# Design review: a nanobody against a bacterial single-strand binding protein

The starting design was a nanobody whose three CDR loops lay across strands and adjoining loops of a bacterial protein from the single-strand binding family. All structures and outcomes here were predicted by a model, and none was checked experimentally.

Target: MQKEMLNINGNLINEVEIKVIKGKDGEVKAANFTLFRKMGKVGEKKKEYINCNVYGEKVEFTKEFEKGDFIHVFGYFKEVKKEDKSYRNFIVKHLNKADKTVNEEEE

Starting nanobody: EVQLVESGGRLVRTGGSLRLSCAASGDISRIVLYGWFRQAPGKEREVVAEIFSAGSITWHADFVKGRFTISRDNAKNTVYLQMNSLKPEDTAVYYCAADTLGGAGEIEKHWGQGTQVTVSS

A model of the two together, with the target as the first chain:
Amino acid sequence: MQKEMLNINGNLINEVEIKVIKGKDGEVKAANFTLFRKMGKVGEKKKEYINCNVYGEKVEFTKEFEKGDFIHVFGYFKEVKKEDKSYRNFIVKHLNKADKTVNEEEE
Amino acid sequence: EVQLVESGGRLVRTGGSLRLSCAASGDISRIVLYGWFRQAPGKEREVVAEIFSAGSITWHADFVKGRFTISRDNAKNTVYLQMNSLKPEDTAVYYCAADTLGGAGEIEKHWGQGTQVTVSS
Repeated sequence: MQKEMLNINGNLINEVEIKVIKGKDGEVKAANFTLFRKMGKVGEKKKEYINCNVYGEKVEFTKEFEKGDFIHVFGYFKEVKKEDKSYRNFIVKHLNKADKTVNEEEE
Repeated sequence: EVQLVESGGRLVRTGGSLRLSCAASGDISRIVLYGWFRQAPGKEREVVAEIFSAGSITWHADFVKGRFTISRDNAKNTVYLQMNSLKPEDTAVYYCAADTLGGAGEIEKHWGQGTQVTVSS
């Protein structure tokens, strides 16, 4: 089964939530966080919230993230159904942060 | 429960300036983004500007860039829209909005009642 891998850049809007879950081979760390971005054509840009999940050793890298950080994630979307609702999570395979976002509206 | 109350809308002349305010109250700790939207008669509501609740990162629609500025005060409970070089086409009801983030990553949008801005020739 082939997954479409994507590169997404966005700003972190909440504190990373880290927990330990039961995996196939014992306990696994998991991190959850949400990114915000504007995308689309100039004049037609739309905001998008991307709910991200990170598993395993890469969770340690997320501990340095702070709200507002510009984050790059590489991974794929997975549809999740719960209680008759459908939403999608972004399963992160690689990630990194920049020290700043380029933004003209700082005050 | 999140409540948003706008104020400051009034009649102004072309070329004039106006500052809108939005006071947020209630369960504001879950707010991640504030915004100003507007709706002119016969048109769809459109985003004007947005600002992160956690900082000063902002975004402005192209049609208002250089003329309108979204900001927050240090208390982080009030959002402003400074409108300069006003034009008749800026005439609309202006709405304050807030996005809240739930524990499962769900986003809910909350709206104020709106404040009328009218720009005369």

Numbering is sequential along each chain, not by an antibody scheme. In CDR1, V32 and L33 rested on target I13 and F36, respectively. In CDR2, F52 touched both of those residues, W59 lay against target K38, and E50 paired with target K38 and K47. In CDR3, D99 also paired with K47 and, along with I107, met target Y49. Each variant was made from the best design so far, the incumbent.

## L33→S + G55→S + S56→G

L33 had leaned on target F36 and K47, while G55 and S56 had no steady partners. The variant scored far below the starting design, and the model could not place it confidently. Losing leucine's nonpolar surface was a plausible cause, though moving a glycine could also have reshaped CDR2.

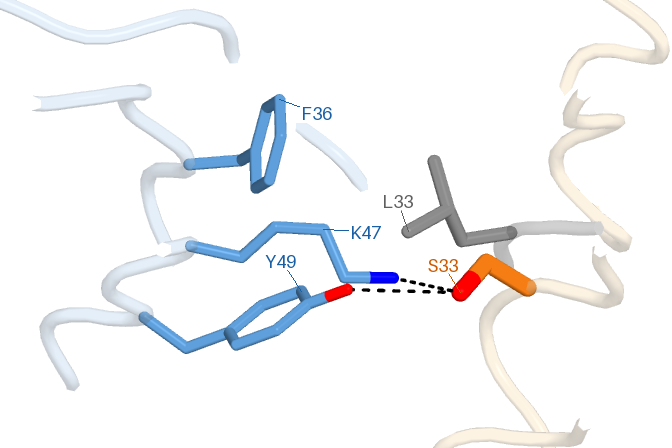
L33→S beside target F36, K47 and Y49, with the old side chain gray, the new one orange and target residues blue. Here and below, any dashes link polar atoms that lie close in one sampled model; the discussion ignores those that don't recur across predictions.

## F52→L

F52 had covered target N11, I13 and F36. With leucine there, the nanobody was more likely to bind, by the model, and became the incumbent. L52 kept N11 and F36 but released I13. Binder I57 moved from target G68 to N11, and framework D62 gained target V42. The smaller, still hydrophobic side chain may have let CDR2 settle better.

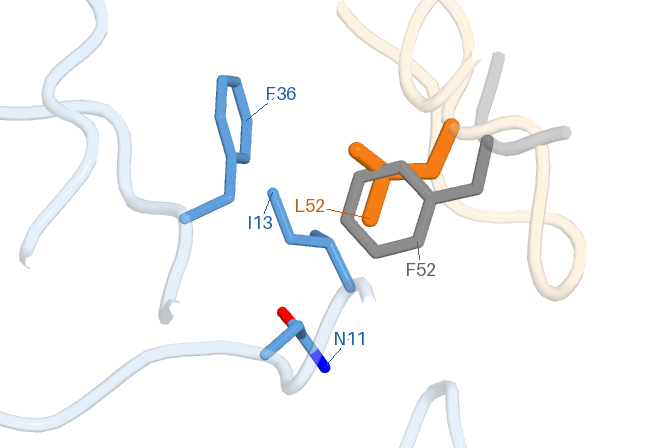
F52→L with target N11, I13 and F36.

## V32→M + S56→H + T58→N + K109→D

V32 had touched target I13 and Y49, S56 was free, T58 grazed target E107, and K109 sat near the like-charged target K47. Predicted affinity was lower. M32 kept only I13, and the other new residues found no steady partner. Binder L33 also lost K47, and D62 lost target V42. Poorer packing may have outweighed any relief of charge repulsion.

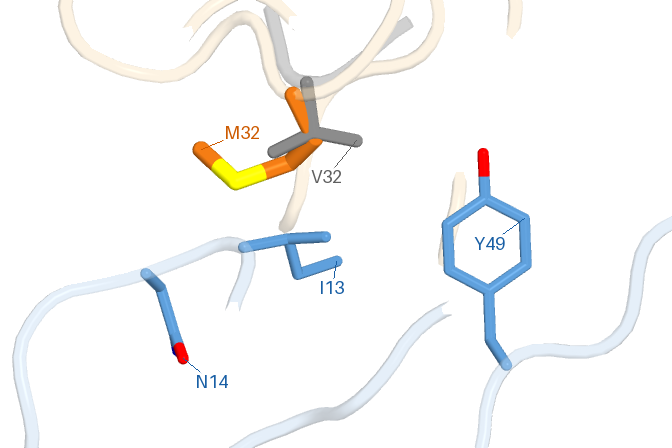
V32→M with target I13, N14 and Y49.

## V32→E

Glutamate replaced the valine lying against target I13 and Y49. The edit was predicted to be very harmful. E32 reached I13 but not Y49, and binder I57 and D62 slipped off target N11 and V42. A carboxylate is costly to shield from water and probably suited this nonpolar patch poorly.

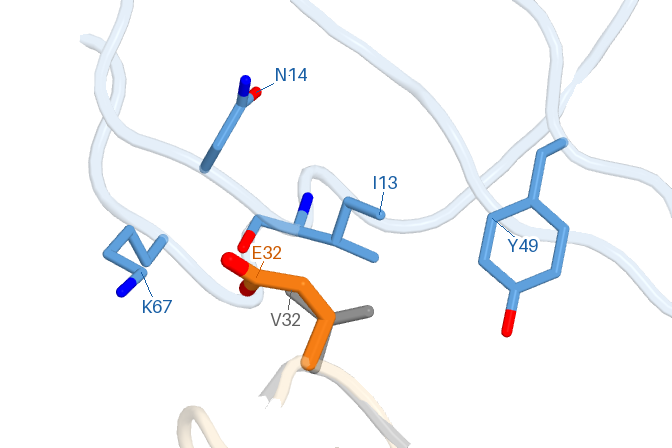
V32→E with target I13, N14, Y49 and K67.

## I28→T + I57→T + L101→I

I28 had no steady contact, I57 rested on target N11, and L101 met target N14. The variant scored level with the incumbent and was not kept. T57 only brushed N11, while I101 switched to target T34, suggesting some latitude in the packing at these positions.

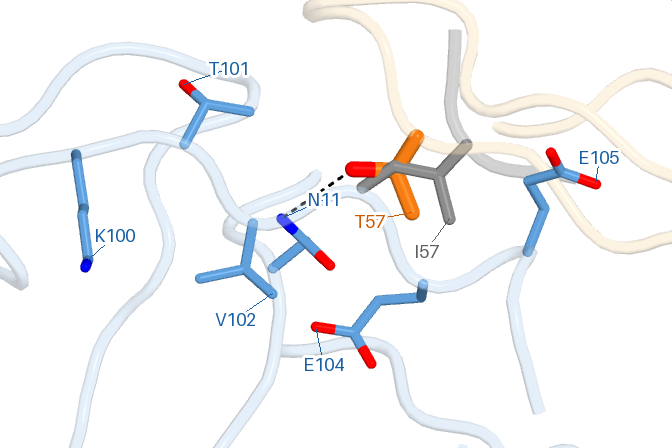
I57→T with target residues including N11 and K100.

## D99→V

D99 had formed a salt bridge with target K47 and lain against target Y49, to which it hydrogen-bonded. Valine lowered the predicted affinity. V99 scarcely reached Y49, and binder E50 replaced L33 in packing against K47. Valine can supply neither of aspartate's polar bonds, which likely explained the loss.

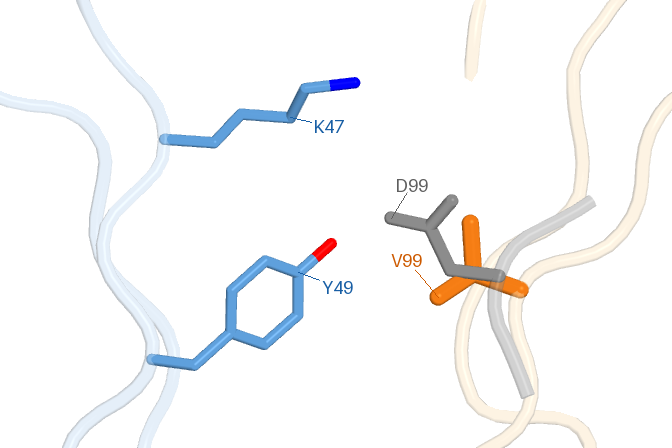
D99→V with target K47 and Y49.

## V32→I + E50→D + A54→I

V32 had contacted target I13 and Y49, E50 bridged target K38 and K47, and A54 touched target K67. By the model, this variant was far less likely to bind, and it had no reliable placement. Added bulk at 32 or 54 may have crowded the interface, but the shorter acid's effect could not be separated out.

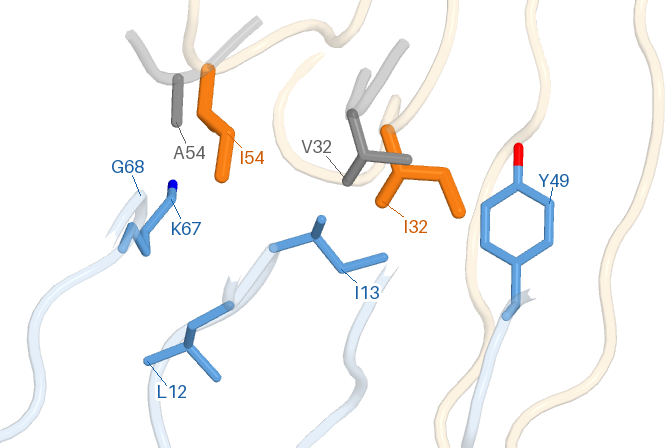
A54→I + V32→I with target residues including I13, Y49 and K67.

## V32→Y + L52→W + D99→L

V32 had sat on target I13 and Y49, L52 on target N11 and F36, and D99 bonded to target K47 and Y49. The combination scored far below the incumbent, leaving the binding geometry uncertain. Crowding by either large ring, or the loss of aspartate's bonds, could have been responsible.

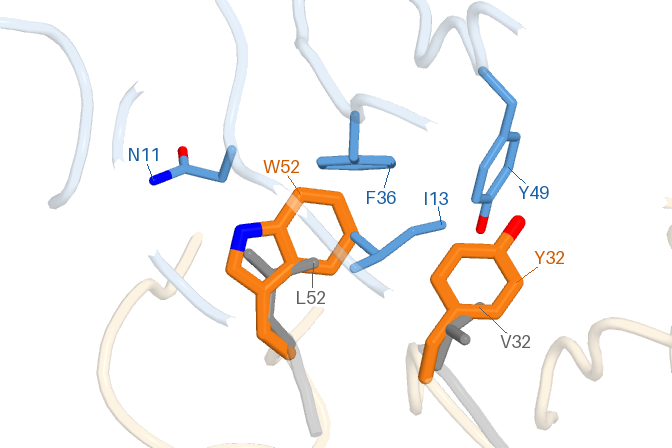
V32→Y + L52→W laid onto the earlier design's pose, with target N11, I13, F36 and Y49.

## G55→S + I57→D + G105→R

Neither glycine had a steady contact, and I57 lay against target N11. Together the edits were predicted to be helpful, and all were carried forward. D57 hydrogen-bonded to N11 and formed a salt bridge with target K100. R105 reached target N51, and S55 grazed N11 and target G68. The aspartate's new bonds offered a likely explanation, though no variant isolated them.

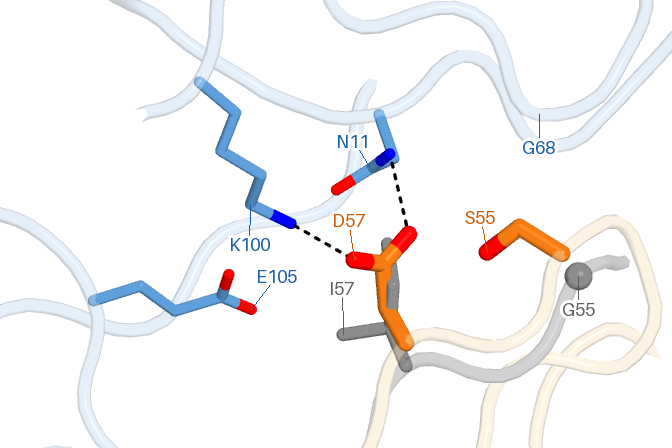
I57→D + G55→S with target N11, G68, K100 and E105.

## E50→D + D99→Y + R105→T

E50 had paired with target K38 and K47, D99 held target K47 and Y49, and R105 met target N51. Predicted affinity was much lower, and no dependable complex emerged. Changing both acids may have left K47 without a countercharge, while threonine lacked arginine's reach.

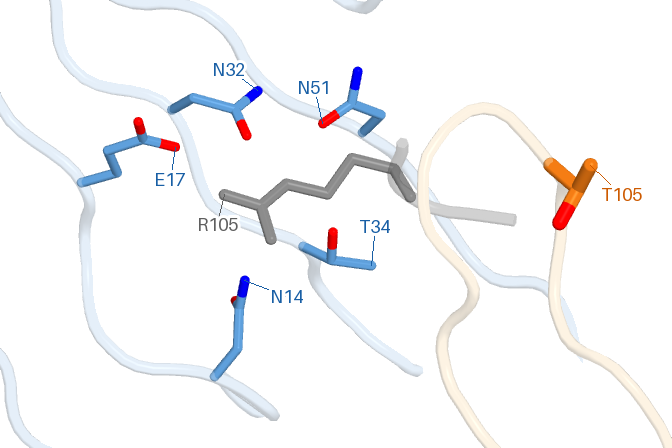
R105→T laid onto the earlier design's pose, with target residues including N32, T34 and N51.

## L33→Q + E50→Q + K109→D

All three original residues had been near target K47, with L33 also on target F36 and E50 paired with target K38. The set was predicted to be very harmful, and its contacts could not be read with confidence. It made a hydrophobic contact polar and neutralized a bridging acid, and either could have been costly.

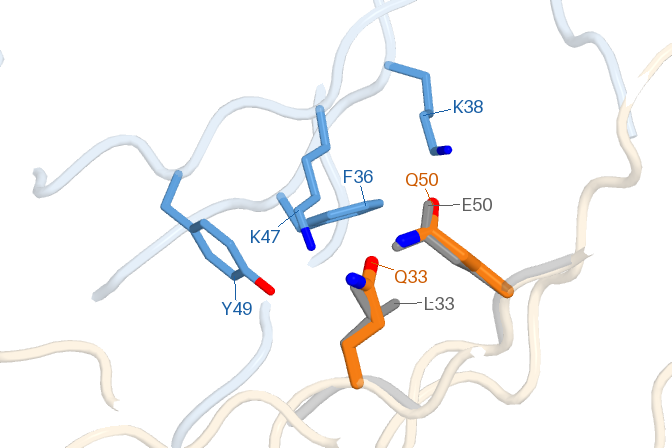
L33→Q + E50→Q laid onto the earlier design's pose, with target F36, K38, K47 and Y49.

## V32→A + D99→K + L101→F + R105→N

On the target, V32 had touched I13 and Y49, D99 held K47 and Y49, L101 met I13 and N14, and R105 reached N51. This variant scored far below the incumbent and lacked a trustworthy pose. Repulsion between K99 and target K47 was one suspect among several.

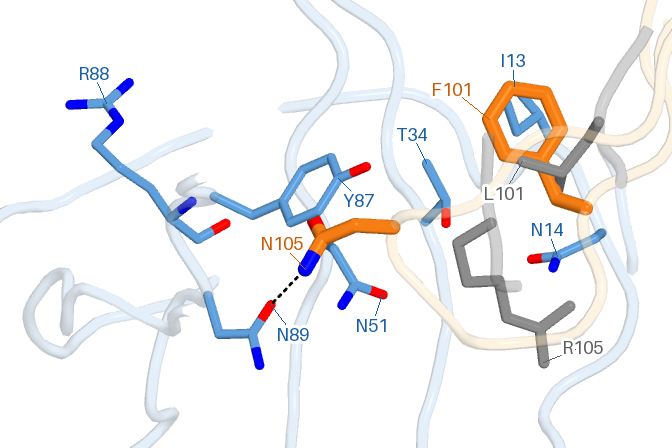
R105→N + L101→F with target residues including I13, N14, T34 and N51.

## V32→L + L33→F + T58→K + I107→Y

V32 had rested on target I13 and Y49, L33 on target F36 and K47, and I107 on Y49, while T58 was free. The model judged binding far less likely and settled on no clear arrangement. Enlarging three packing residues at once may have overfilled the space around Y49.

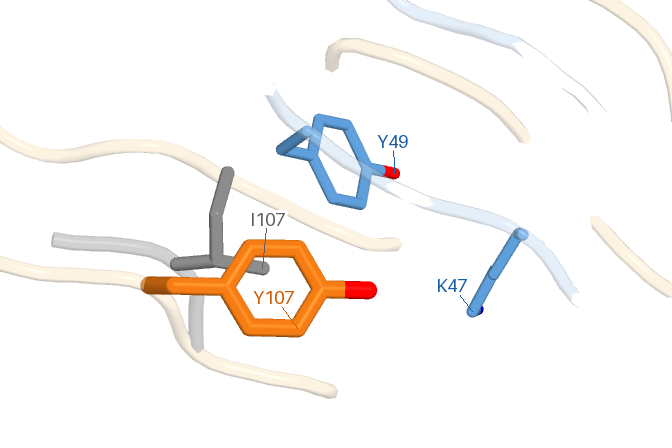
I107→Y laid onto the earlier design's pose, with target K47 and Y49.

## L52→W + D57→N + T58→R + D99→E

L52 had touched target N11 and F36, D57 bonded to target N11 and K100, and D99 to target K47 and Y49. T58 had no partner. Predicted affinity fell sharply, with no convincing placement. Tryptophan's bulk, the lost charge at 57 or the longer acid at 99 might each have contributed.

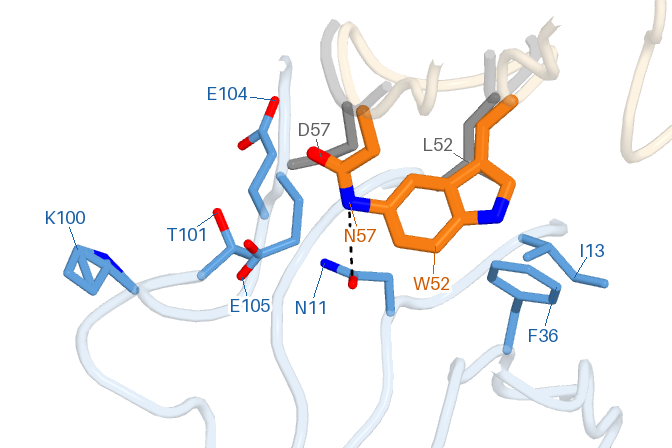
D57→N + L52→W with target residues including N11, F36 and K100.

## L33→S

Serine replaced the leucine against target F36 and K47, this time as the only edit. It was predicted to be very harmful. S33 hydrogen-bonded to target Y49 but lost leucine's packing, apparently a poor trade. This edit alone might therefore have accounted for the first variant's result.

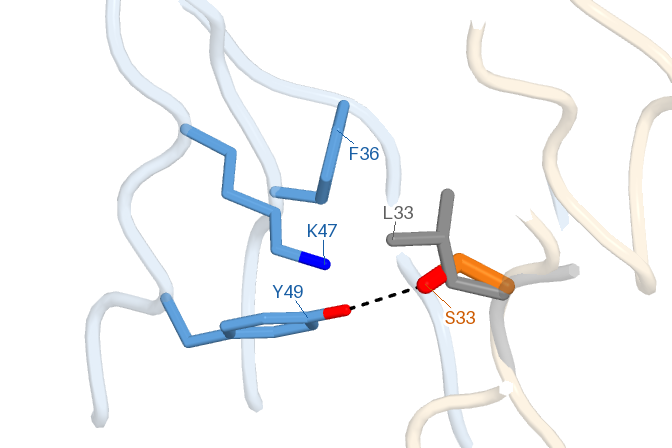
L33→S with target F36, K47 and Y49.

## R30→S

R30, in CDR1, had made no lasting contact with the target. The edit was predicted to be harmless but brought no gain, so the incumbent stood. S30 was equally unengaged, suggesting that this position lay outside the interface.

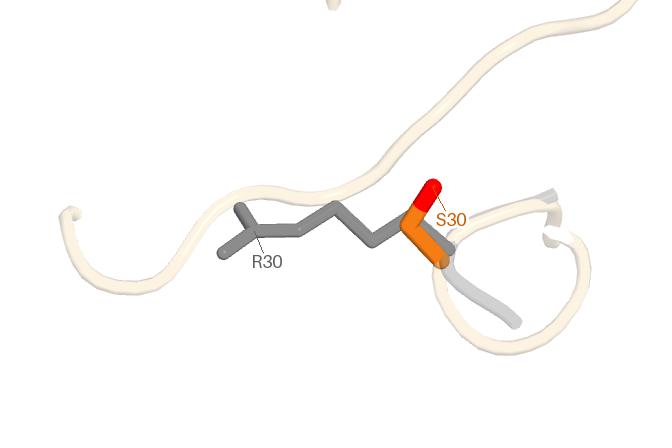
R30→S, with no target residue close enough to draw.

## I28→T + A104→D + E108→S + K109→Q

I28, A104 and E108 had no steady contacts, while K109 sat close to the positive target K47. The variant scored above the incumbent and replaced it. Among the new residues only Q109 touched the target, lightly, at K47. Binder E106 gained a salt bridge with target K85, and L33 lost its K47 contact. Reduced repulsion and the new bridge may both have helped, but no single edit could be credited.

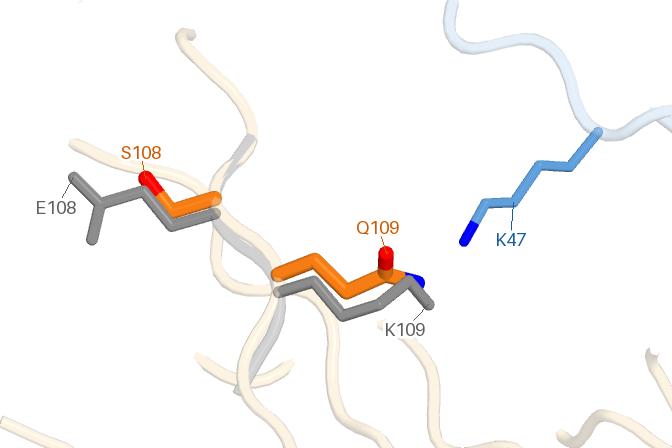
K109→Q + E108→S with target K47.

## E50→D + S55→A + W59→Y

E50 had bridged target K38 and K47, S55 brushed target N11 and G68, and W59 lay on target F36 and K38. Predicted affinity was about unchanged, and the edits were not kept. D50 and Y59 each retained only K38, while A55 settled against G68. The contacts did not clearly explain why the losses cost so little.

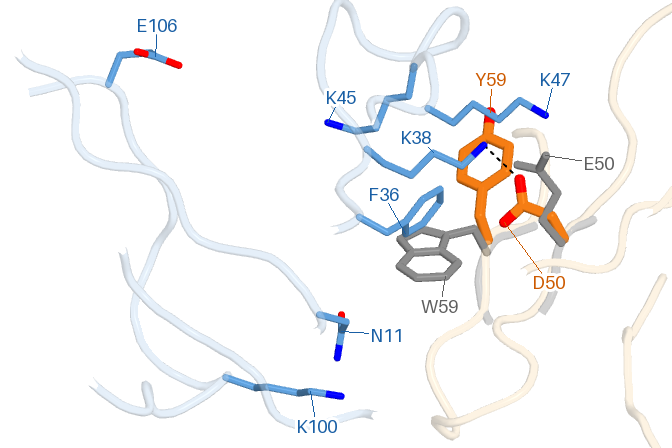
W59→Y + E50→D with target residues including F36, K38 and K47.

## The resulting design and what the target favored

The best design carried I28→T + F52→L + G55→S + I57→D + A104→D + G105→R + E108→S + K109→Q. It scored far above the start, with a confidently predicted interface.

Final nanobody: EVQLVESGGRLVRTGGSLRLSCAASGDTSRIVLYGWFRQAPGKEREVVAEILSASSDTWHADFVKGRFTISRDNAKNTVYLQMNSLKPEDTAVYYCAADTLGGDREISQHWGQGTQVTVSS

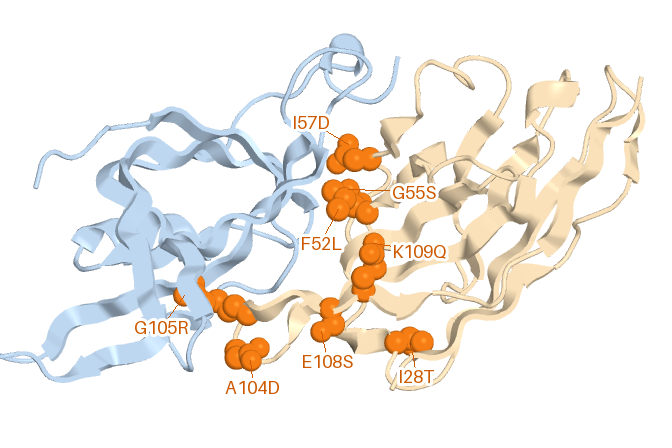
The whole final complex, with the target pale blue, the binder pale orange and side chains that differ from the start as orange spheres.

The predictions favored medium-sized aliphatic side chains over target I13, F36 and Y49: valine at binder position 32 and leucine at 33 and 52, with I107 alongside. Glutamate at 32 and serine at 33 were each strongly disfavored, as was every combination that put a new aromatic ring at these positions.

Around that patch, they favored acids facing the target's lysines: E50 at K38 and K47, D57 at K100, E106 at K85, and D99 at K47, with its hydrogen bond to target Y49. Every variant replacing D99 scored lower, whereas aspartate at 50 was tolerated in one combination. The preferred design also had neutral Q109 beside target K47, aromatic W59 on target F36 and K38, and a long, polar R105 that lay on target N32 and N51 and hydrogen-bonded to N53 and the C52 backbone. Among interface positions, only 32, 33, 52 and 99 were edited alone, so the predicted preferences were firmest there.